# Antibody Fv design against a Dehalococcoidales AIG2-like protein

The target was the gamma-glutamylcyclotransferase AIG2-like domain-containing protein from Dehalococcoidales.

Target sequence: MLYFAYGQTLSRKQMKEICPDAAPKQSAALANYKLVFLGYSRKWHGALASIKPSRGDRAKGGLYEISESGLRKLDAHEEFPANSERIKVNVHDDDGNMLEAFTHTRRRSDDEGKPSAEYLAVIQQAYHEWGLI

Starting Fv, numbered sequentially along each chain: VH: QVQLVQSGAEVKKPGASVKVSCKAFGYNFKFSYIHWVRQAPGQGLEWVGWIDTYDGKTNYAQKFQGRVTMTRDTSISTAYMELSRLRSDDTAVYYCARRGLLLPGLDIWGQGTMVTVSS VL: DIQMTQSPSSVSASVGDRVTIACRASESISNELNWYQQRPGKAPQLLIYAADSLQSGVPSRFSGSGSGTDFTLTINSLQPEDFATYYCQQDYNSPLTFGGGTKLEIK

Backbone model:
């Protein structure tokens, strides 16, 4: 099954620690969503990446192939169902192919906040790894 | 230093087209979005649209659909906005502005390009 | 489309005064509001992003507050260089929309 990563799990190093059997595939984008930062993480000392519906925007990320066991590890990492939602989305790769993938979002009731510089640096480096920049 | 440098002022007749350029310096041009915002004389700011400089995807305000085309050339770190079927109420200063991929806000602006449409 | 309403449309104040500018969105935009300063004849410059986050290089006398529909830009201890027009702008949804502007005049 495919998993769309856009935040911490976009980092191959971070994803390997969370879901060791995840296999990176290709970059992708989710139309009509945007990147936001919600809630607070004690580990990162700031808000965490999420996405929300946003007409005319795109959230960029990468696709991993994962197992059902991998999805459960990602559920645990994302604190699903207590603090996150798991959704199916249709993403487009660079060739325009539409692919169905799972992803997680923070609960919409979480307040928007500031991500830490350290957390942003991880995501920015992941963008480089995936050619999103 | 990080900056956006736009092409010079243009005078056009109604019905013509104009193409404004916006060259980026001091940062990775593929790292951000380029927005276009216009300001008619004595008026406020109006969003025209954006281009994702990474893949060339665009998003236009409905008012400009069918008349605006935004493009980029990553080899020379330059974005373009072309507006066709010009009319007198398109007279404005046209700005390009950068938004990074992670943080909101238009943090770097070009100097503006005056486009005058007169008969 | 999300309408952004600024008030007042203009304000006169003296150097050293505290000035407050209001911005109201026609629907909730969470904290997704930015503030810009435009000096006469110049391009706008970002002051505040995400309602209350100060852009790098912006003096600490500028601050932003609010969430949902009601937002405020505050300038403490007004300086002569603060003579400008101020715009709020939402980036919650496309199309991005700006307030009508508030012209700040120095007495």
């Amino acid at each position: 099954m495919l998993y769309f990563a856009y935040g911490q799990t976009l980092s191959r190093k971070q994803m390997k620690e969370i879901c060791p059997d995840a296999a990176p595939k290709q970059s992708a984008a989710l139309a009509n969503y945007k990147l936001v930062f919600l809630g607070y993480s004690r580990k990162w000392h700031g808000a965490l990446a999420s996405i929300k519906p946003s007409r005319g925007d795109r959230a960029k990320g990468g696709l991993y192939e994962i197992s059902e066991s991998g999805l459960r590890k990602l559920d645990a990492h994302e604190e699903f169902p207590a603090n996150s939602e798991r959704i199916k989305v249709n993403v487009h790769d660079d060739d325009g192919n539409m692919l169905e993938a799972f992803t997680h979002t923070r609960r919409r009731s979480d307040d928007e906040g500031k991500p830490s510089a350290e957390y942003l640096a991880v995501i920015q480096q992941a963008y480089h790894e995936w050619g999103l920049i | 230093q990080v900056q956006l440098v736009q092409s010079g002022a243009e005078v056009k007749k109604p019905g013509a087209s104009v193409k404004v350029s916006c060259k980026a310096f001091g940062y990775n041009f593929k790292f951000s979005y380029i927005h276009w915002v216009r300001q008619a004389p004595g008026q406020g700011l109006e969003w025209v649209g954006w281009i994702d400089t990474y893949d060339g995807k665009t998003n236009y305000a409905q008012k400009f659909q069918g008349r605006v085309t935004m493009t980029r050339d990553t080899s020379i770190s330059t974005a373009y906005m072309e507006l066709s079927r010009l009319r007198s109420d398109d007279t404005a200063v046209y700005y390009c502005a950068r938004r990074g991929l992670l943080l909101p806000g238009l943090d770097i602006w070009g100097q503006g390009t005056m486009v005058t449409v007169s008969s | 489309d999300i309408q952004m309403t600024q008030s007042p449309s203009s304000v006169s104040a003296s150097v050293g005064d505290r000035v407050t500018i209001a911005c109201r969105a026609s629907e909730s935009i969470s904290n997704e509001l930015n503030w810009y300063q435009q000096r006469p004849g110049k391009a706008p410059q970002l002051l505040i992003y995400a309602a209350d986050s100060l852009q790098s290089g912006v003096p600490s006398r500028f601050s932003g507050s609010g969430s949902g529909t009601d937002f405020t830009l505050t300038i403490n201890s007004l300086q002569p260089e603060d003579f400008a027009t101020y715009y709020c702008q939402q980036d919650y949804n496309s199309p991005l929309t700006f307030g009508g502007g508030t012209k700040l005049e120095i007495k």

Every structure and every effect on binding described here was computed, not measured.

## The VL loops and target Lys34 and Lys52

The first candidate changed VL glutamate 32 to lysine and, modelled with the target, seemed a far weaker binder than the starting design. In CDR-L1, the glutamate had formed salt bridges with target Lys34 and Lys52, despite lying near target Glu112. The variant could not be placed reliably, but a positive charge facing two lysines was probably repelled. The starting design remained the current lead.

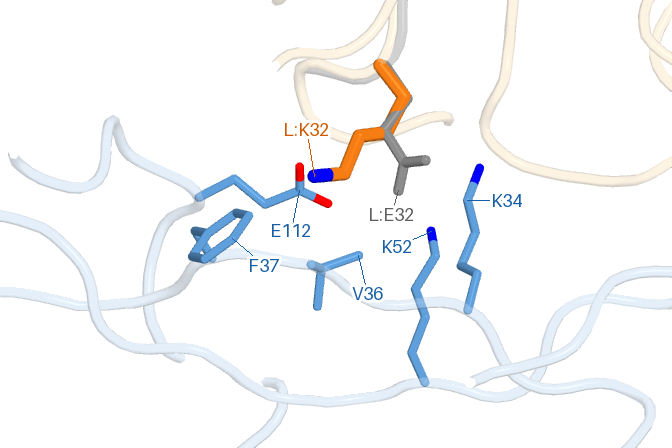
VL glutamate 32 to lysine is overlaid on the starting pose, with the old side chain gray, the new one orange and target residues, including Lys34, Lys52 and Glu112, blue. Only one of the repeated predictions is pictured each time, with dashes for its possible hydrogen bonds; the discussion ignores those that don't recur across predictions.

Mutating VL tyrosine 92 to aspartate was predicted to leave the Fv about as able to bind as before. This CDR-L3 residue had rested against target Lys52 and hydrogen-bonded through its backbone to target Ser54. Aspartate replaced those contacts with a salt bridge to the same lysine, apparently an even trade, and was not kept.

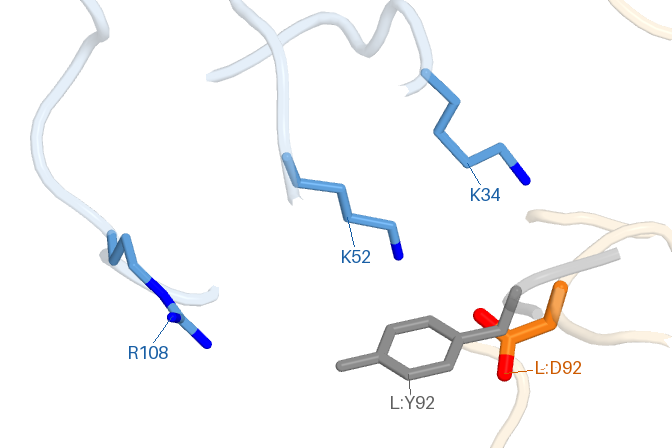
VL tyrosine 92 to aspartate is shown with target Lys34, Lys52 and Arg108.

## CDR-H2 and the target surface around Arg58

Grafting the mutation of VH tyrosine 54 to arginine onto the current lead greatly improved its predicted grip. Tyrosine had lain against target Gly131, Leu132 and Ile133, with a hydrogen bond to the glycine's backbone. Arginine kept all but the isoleucine contact, and added a salt bridge to target Asp94 and a hydrogen bond to target Ser27. Its long, charged side chain probably reached polar partners that the ring could not use. Elsewhere, VH Trp50 met target Arg58 and VL Asp52 paired with target Lys114. This candidate became the current lead.

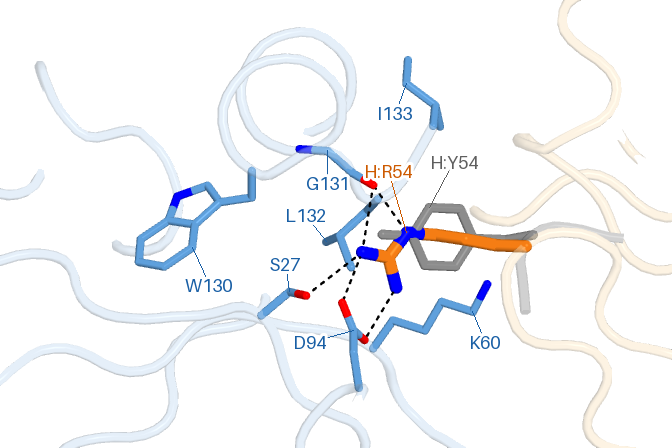
VH tyrosine 54 to arginine is shown with target Ser27, Asp94, Gly131, Leu132 and Ile133.

Changing VH tryptophan 50 to arginine rendered the modelled Fv less sticky toward the target. In place of the ring's contact with target Arg58, arginine made a salt bridge to target Asp57 and a hydrogen bond to the backbone of target Gly56. However, VH Asn59, VL Asn93 and VL Ser94 lost their bonds to the backbone of that loop, which may have outweighed the gain. The mutation was dropped.

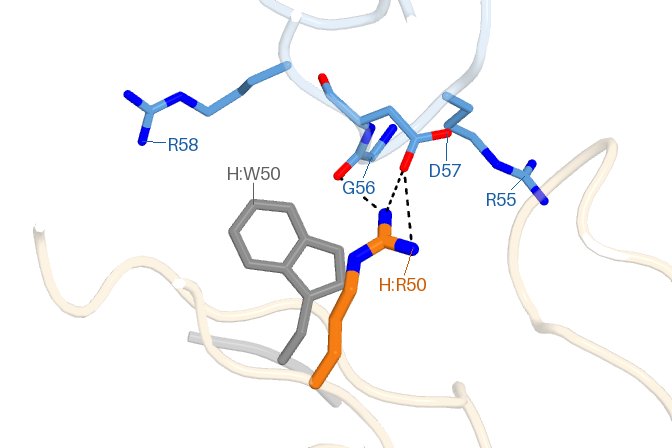
VH tryptophan 50 to arginine is shown beside target Arg55 through Arg58.

With VH aspartate 52 mutated to threonine, the candidate was computed to bind far less strongly than the current lead. Aspartate had bridged target Arg58 and Lys60, charges that neutral threonine could not balance. No dependable model of the complex emerged, and aspartate stayed.

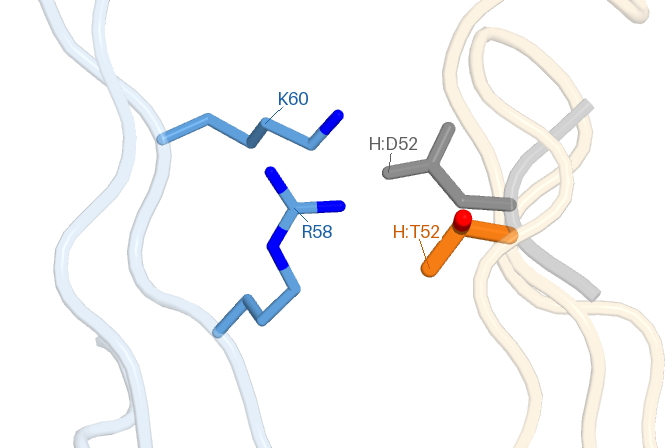
VH aspartate 52 to threonine is shown with target Arg58 and Lys60.

## CDR-H2 together with CDR-L2 and CDR-L3

The next candidate combined VH lysine 57 to phenylalanine, VH asparagine 59 to tyrosine, VL serine 53 to isoleucine and VL serine 94 to glycine, and in the model it seemed a stronger binder. VH Phe57 lay against target Arg58 as lysine had, but without a positive charge. VH Tyr59 still touched target Gly56, though without asparagine's hydrogen bond. VL Ile53 settled against target Lys114, which serine had only grazed, and VL Gly94 preserved the backbone bonds to target Arg55. Nearby, VH Tyr33 gained a contact with target Lys60. No single mutation could be credited, and all four passed into the current lead.

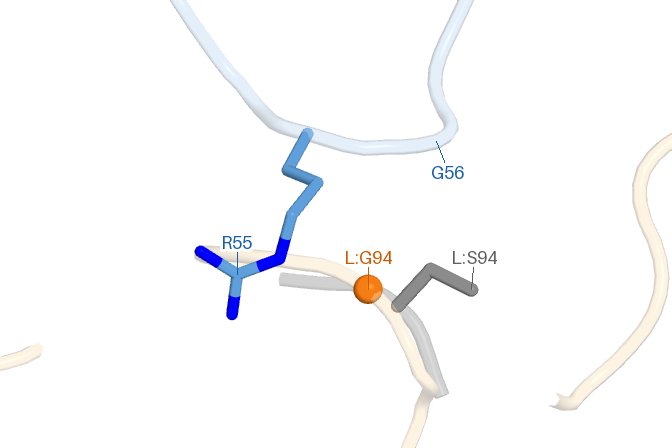
VL serine 94 to glycine is shown with target Arg55 and Gly56.

Mutating VH aspartate 52 to asparagine was expected to leave the Fv far less able to bind. Asparagine lost the salt bridges to target Arg58 and Lys60 and merely brushed the lysine, while VH Tyr33 and VH Trp50 lost contacts with the same pair. Since asparagine is nearly the same shape as aspartate, the missing charge was the likely cause. The current lead was unchanged.

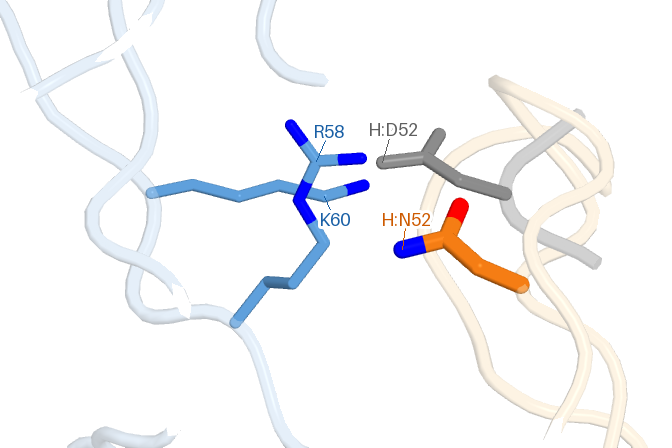
VH aspartate 52 to asparagine is shown with target Arg58 and Lys60.

Introducing VH aspartate 55 to tryptophan loosened the current lead's predicted grip. The large ring touched target Ala28, Ala29 and Lys60 and hydrogen-bonded to target Asp94. Yet target Arg58 lost its salt bridges to both this position and VH Asp52. The added surface apparently did not repay the lost charge pairing, and the candidate was set aside.

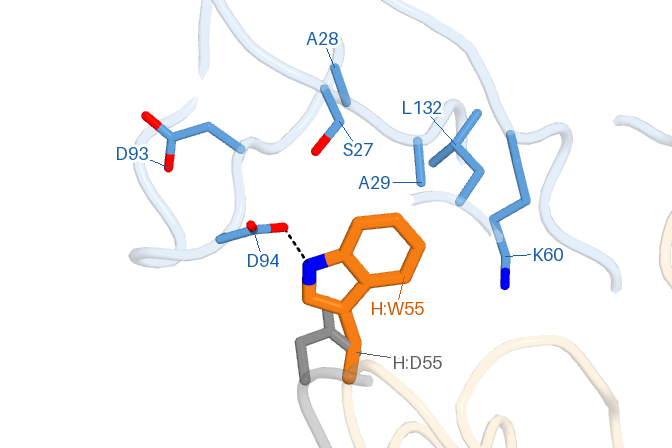
VH aspartate 55 to tryptophan is shown with target Ala28, Ala29, Lys60 and Asp94.

Together, VH aspartate 52 to asparagine, VH arginine 54 to tyrosine, VH tyrosine 59 to asparagine and VL isoleucine 53 to lysine were predicted to make the Fv far less sticky. The complex was too uncertain to reveal new contacts. The mutations removed side chains that had paired with target Arg58, Lys60 and Asp94, and put a positive charge at the position facing target Lys114. VH Asn52 had been very costly alone, but the shares of the others were unknown. None was kept.

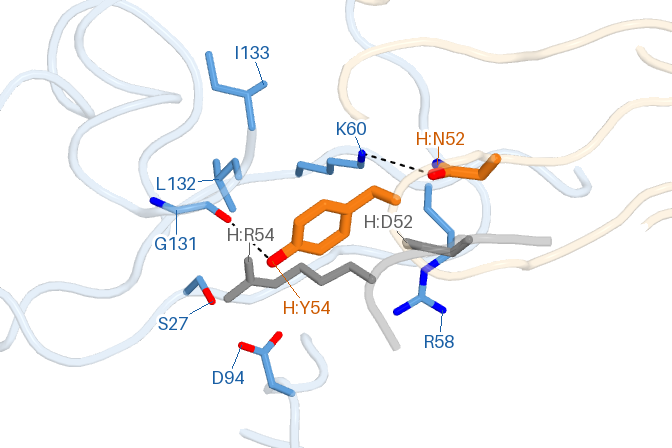
VH arginine 54 to tyrosine and VH aspartate 52 to asparagine are shown with target Ser27, Arg58, Lys60, Asp94 and Gly131.

## CDR-L1 and CDR-L3 at the target's lysines and Arg55

The candidate carrying VL glutamate 32 to glycine was computed to bind less strongly than the current lead. Glycine made no lasting contact with the target, so this position's salt bridges to target Lys34 and Lys52 disappeared. They seemed to be worth more than relief from the like charge of target Glu112, and glutamate was retained.

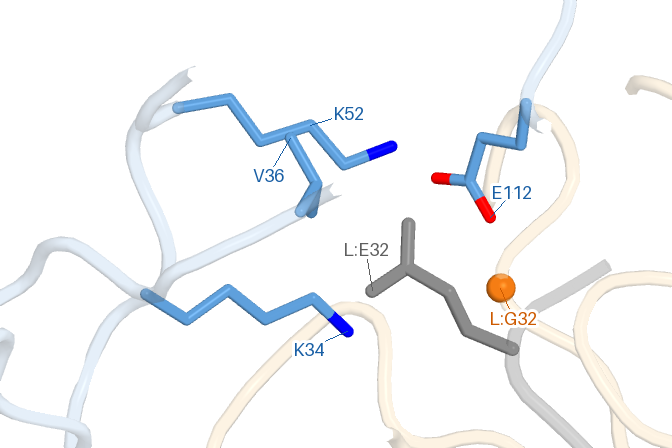
VL glutamate 32 to glycine is shown with target Lys34, Lys52 and Glu112.

With VL glycine 94 changed to proline, the modelled Fv appeared a far weaker binder. Proline touched target Arg55 and kept a hydrogen bond to it, but the bond joining the two backbones was gone. Unlike serine and glycine, proline has no backbone NH to donate, which plausibly explained the loss. VH Trp50 also lost contacts with target Gly56 and Arg58. Glycine stayed.

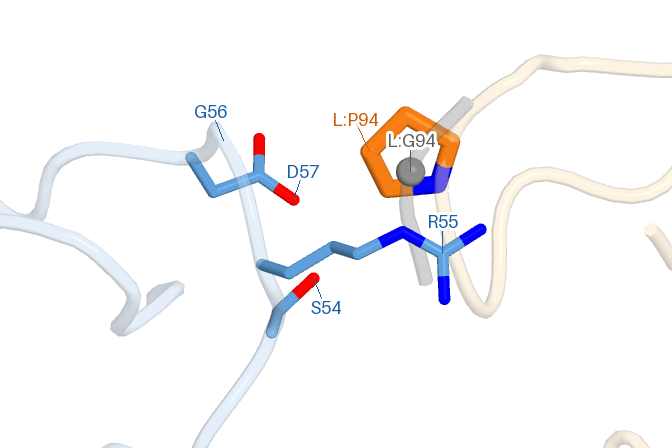
VL glycine 94 to proline is shown beside target Ser54 through Asp57.

Grafting VL glutamate 32 to lysine onto the current lead greatly loosened its predicted grip, as it had for the starting design. This time lysine formed a salt bridge with target Glu112, but those to target Lys34 and Lys52 were lost, and VH Arg99 came close to the like charge of target Lys34. Reversing the charge thus seemed more harmful than removing it with glycine. The mutation was discarded.

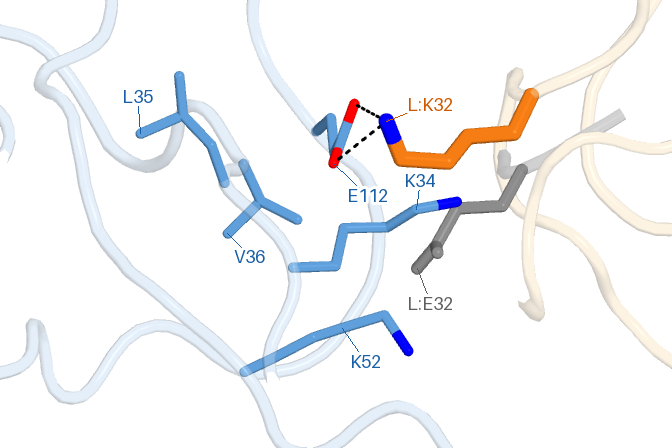
VL glutamate 32 to lysine is shown with target Lys34, Lys52 and Glu112.

## The VH loops from target Lys60 to the C-terminus

Changing VH arginine 54 to phenylalanine made the Fv less sticky in the prediction. The ring lay against target Asp94, Gly131 and Leu132 but could form neither arginine's salt bridge nor its hydrogen bonds. Like the earlier comparison with tyrosine, this suggested that the site preferred a positive hydrogen-bond donor to an aromatic ring. Arginine was retained.

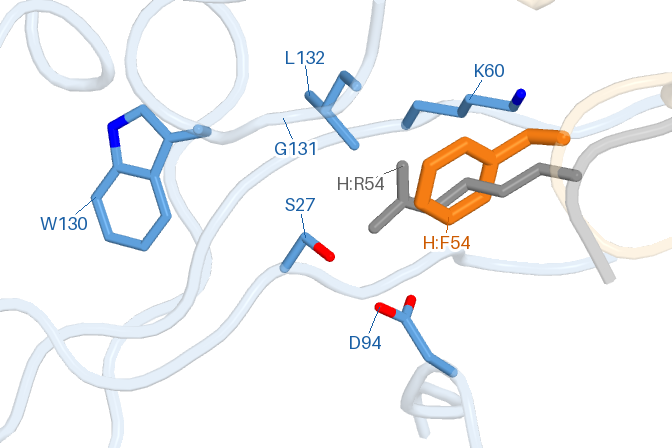
VH arginine 54 to phenylalanine is shown with target Ser27, Asp94, Gly131 and Leu132.

After mutation of VH aspartate 52 to tryptophan, the candidate was expected to bind less strongly than the current lead. Tryptophan leaned on target Lys60 but gave up the salt bridges to it and to target Arg58. That contact, with new hydrogen bonds from VH Tyr33 to target Asp57 and Lys60, may have made the penalty milder than for threonine or asparagine. Aspartate again stayed.

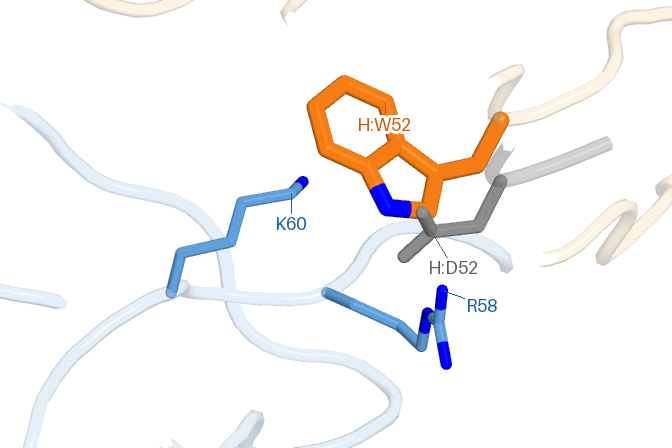
VH aspartate 52 to tryptophan is shown with target Arg58 and Lys60.

The candidate with VH lysine 30 to isoleucine, modelled in the complex, seemed a stronger binder. This CDR-H1 lysine had made no consistent contact, whereas isoleucine nestled against target Ile133, probably extending a hydrophobic patch. VH Leu103 also reached target Pro115, although VH Arg54 lost its bond to target Ser27 and VH Leu102 drew away from target Ile123 and Gln124. This candidate became the current lead.

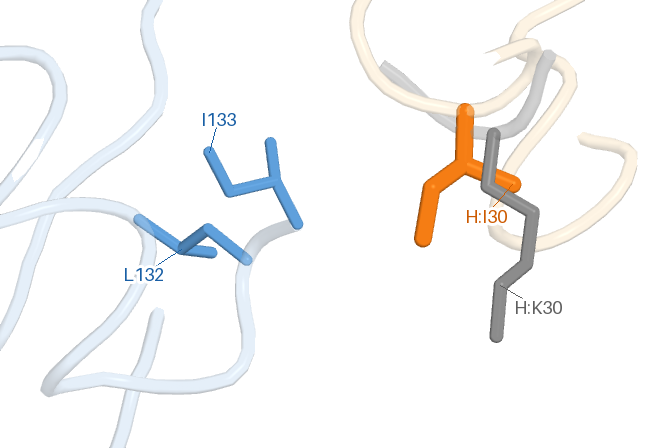
VH lysine 30 to isoleucine is shown with target Leu132 and Ile133, the earlier Fv overlaid on the new pose.

## The interface as a whole

The best design carried VH Ile30, Arg54, Phe57 and Tyr59 with VL Ile53 and Gly94. It was predicted to bind far more strongly than the starting design, through a confidently modelled interface.

Final Fv: VH: QVQLVQSGAEVKKPGASVKVSCKAFGYNFIFSYIHWVRQAPGQGLEWVGWIDTRDGFTYYAQKFQGRVTMTRDTSISTAYMELSRLRSDDTAVYYCARRGLLLPGLDIWGQGTMVTVSS VL: DIQMTQSPSSVSASVGDRVTIACRASESISNELNWYQQRPGKAPQLLIYAADILQSGVPSRFSGSGSGTDFTLTINSLQPEDFATYYCQQDYNGPLTFGGGTKLEIK

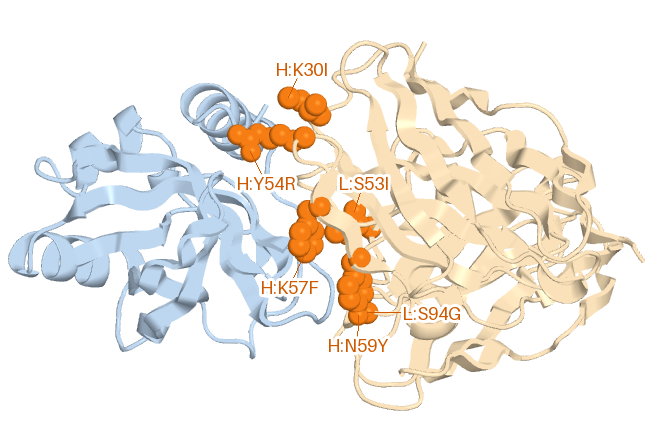
The final complex is shown with the target pale blue, the Fv pale orange and the side chains that differ from the start as orange spheres.

The predictions favored acidic side chains opposite the target's basic patches: VH Asp52 and Asp55 at the patch of target Arg58 and Lys60, and VL Glu32 at target Lys34 and Lys52. They also favored arginine at VH 54, reaching target Asp94, and a hydrophobic side chain at VH 30, against target Ile133. Along the target's Arg55 loop, they preferred tryptophan to arginine at VH 50, and a small residue with a free backbone NH at VL 94. Aromatics at VH 57 and 59 and isoleucine at VL 53 were supported only as part of a group. VH leucines 101 to 103 covered the surface around target Leu120 and Tyr127 but were never varied.

The changes to avoid, by these predictions, were neutralizing or reversing those acidic residues, placing proline at VL 94, and gaining new contacts at the expense of the central salt bridges or the hydrogen bonds to the target's Arg55 backbone.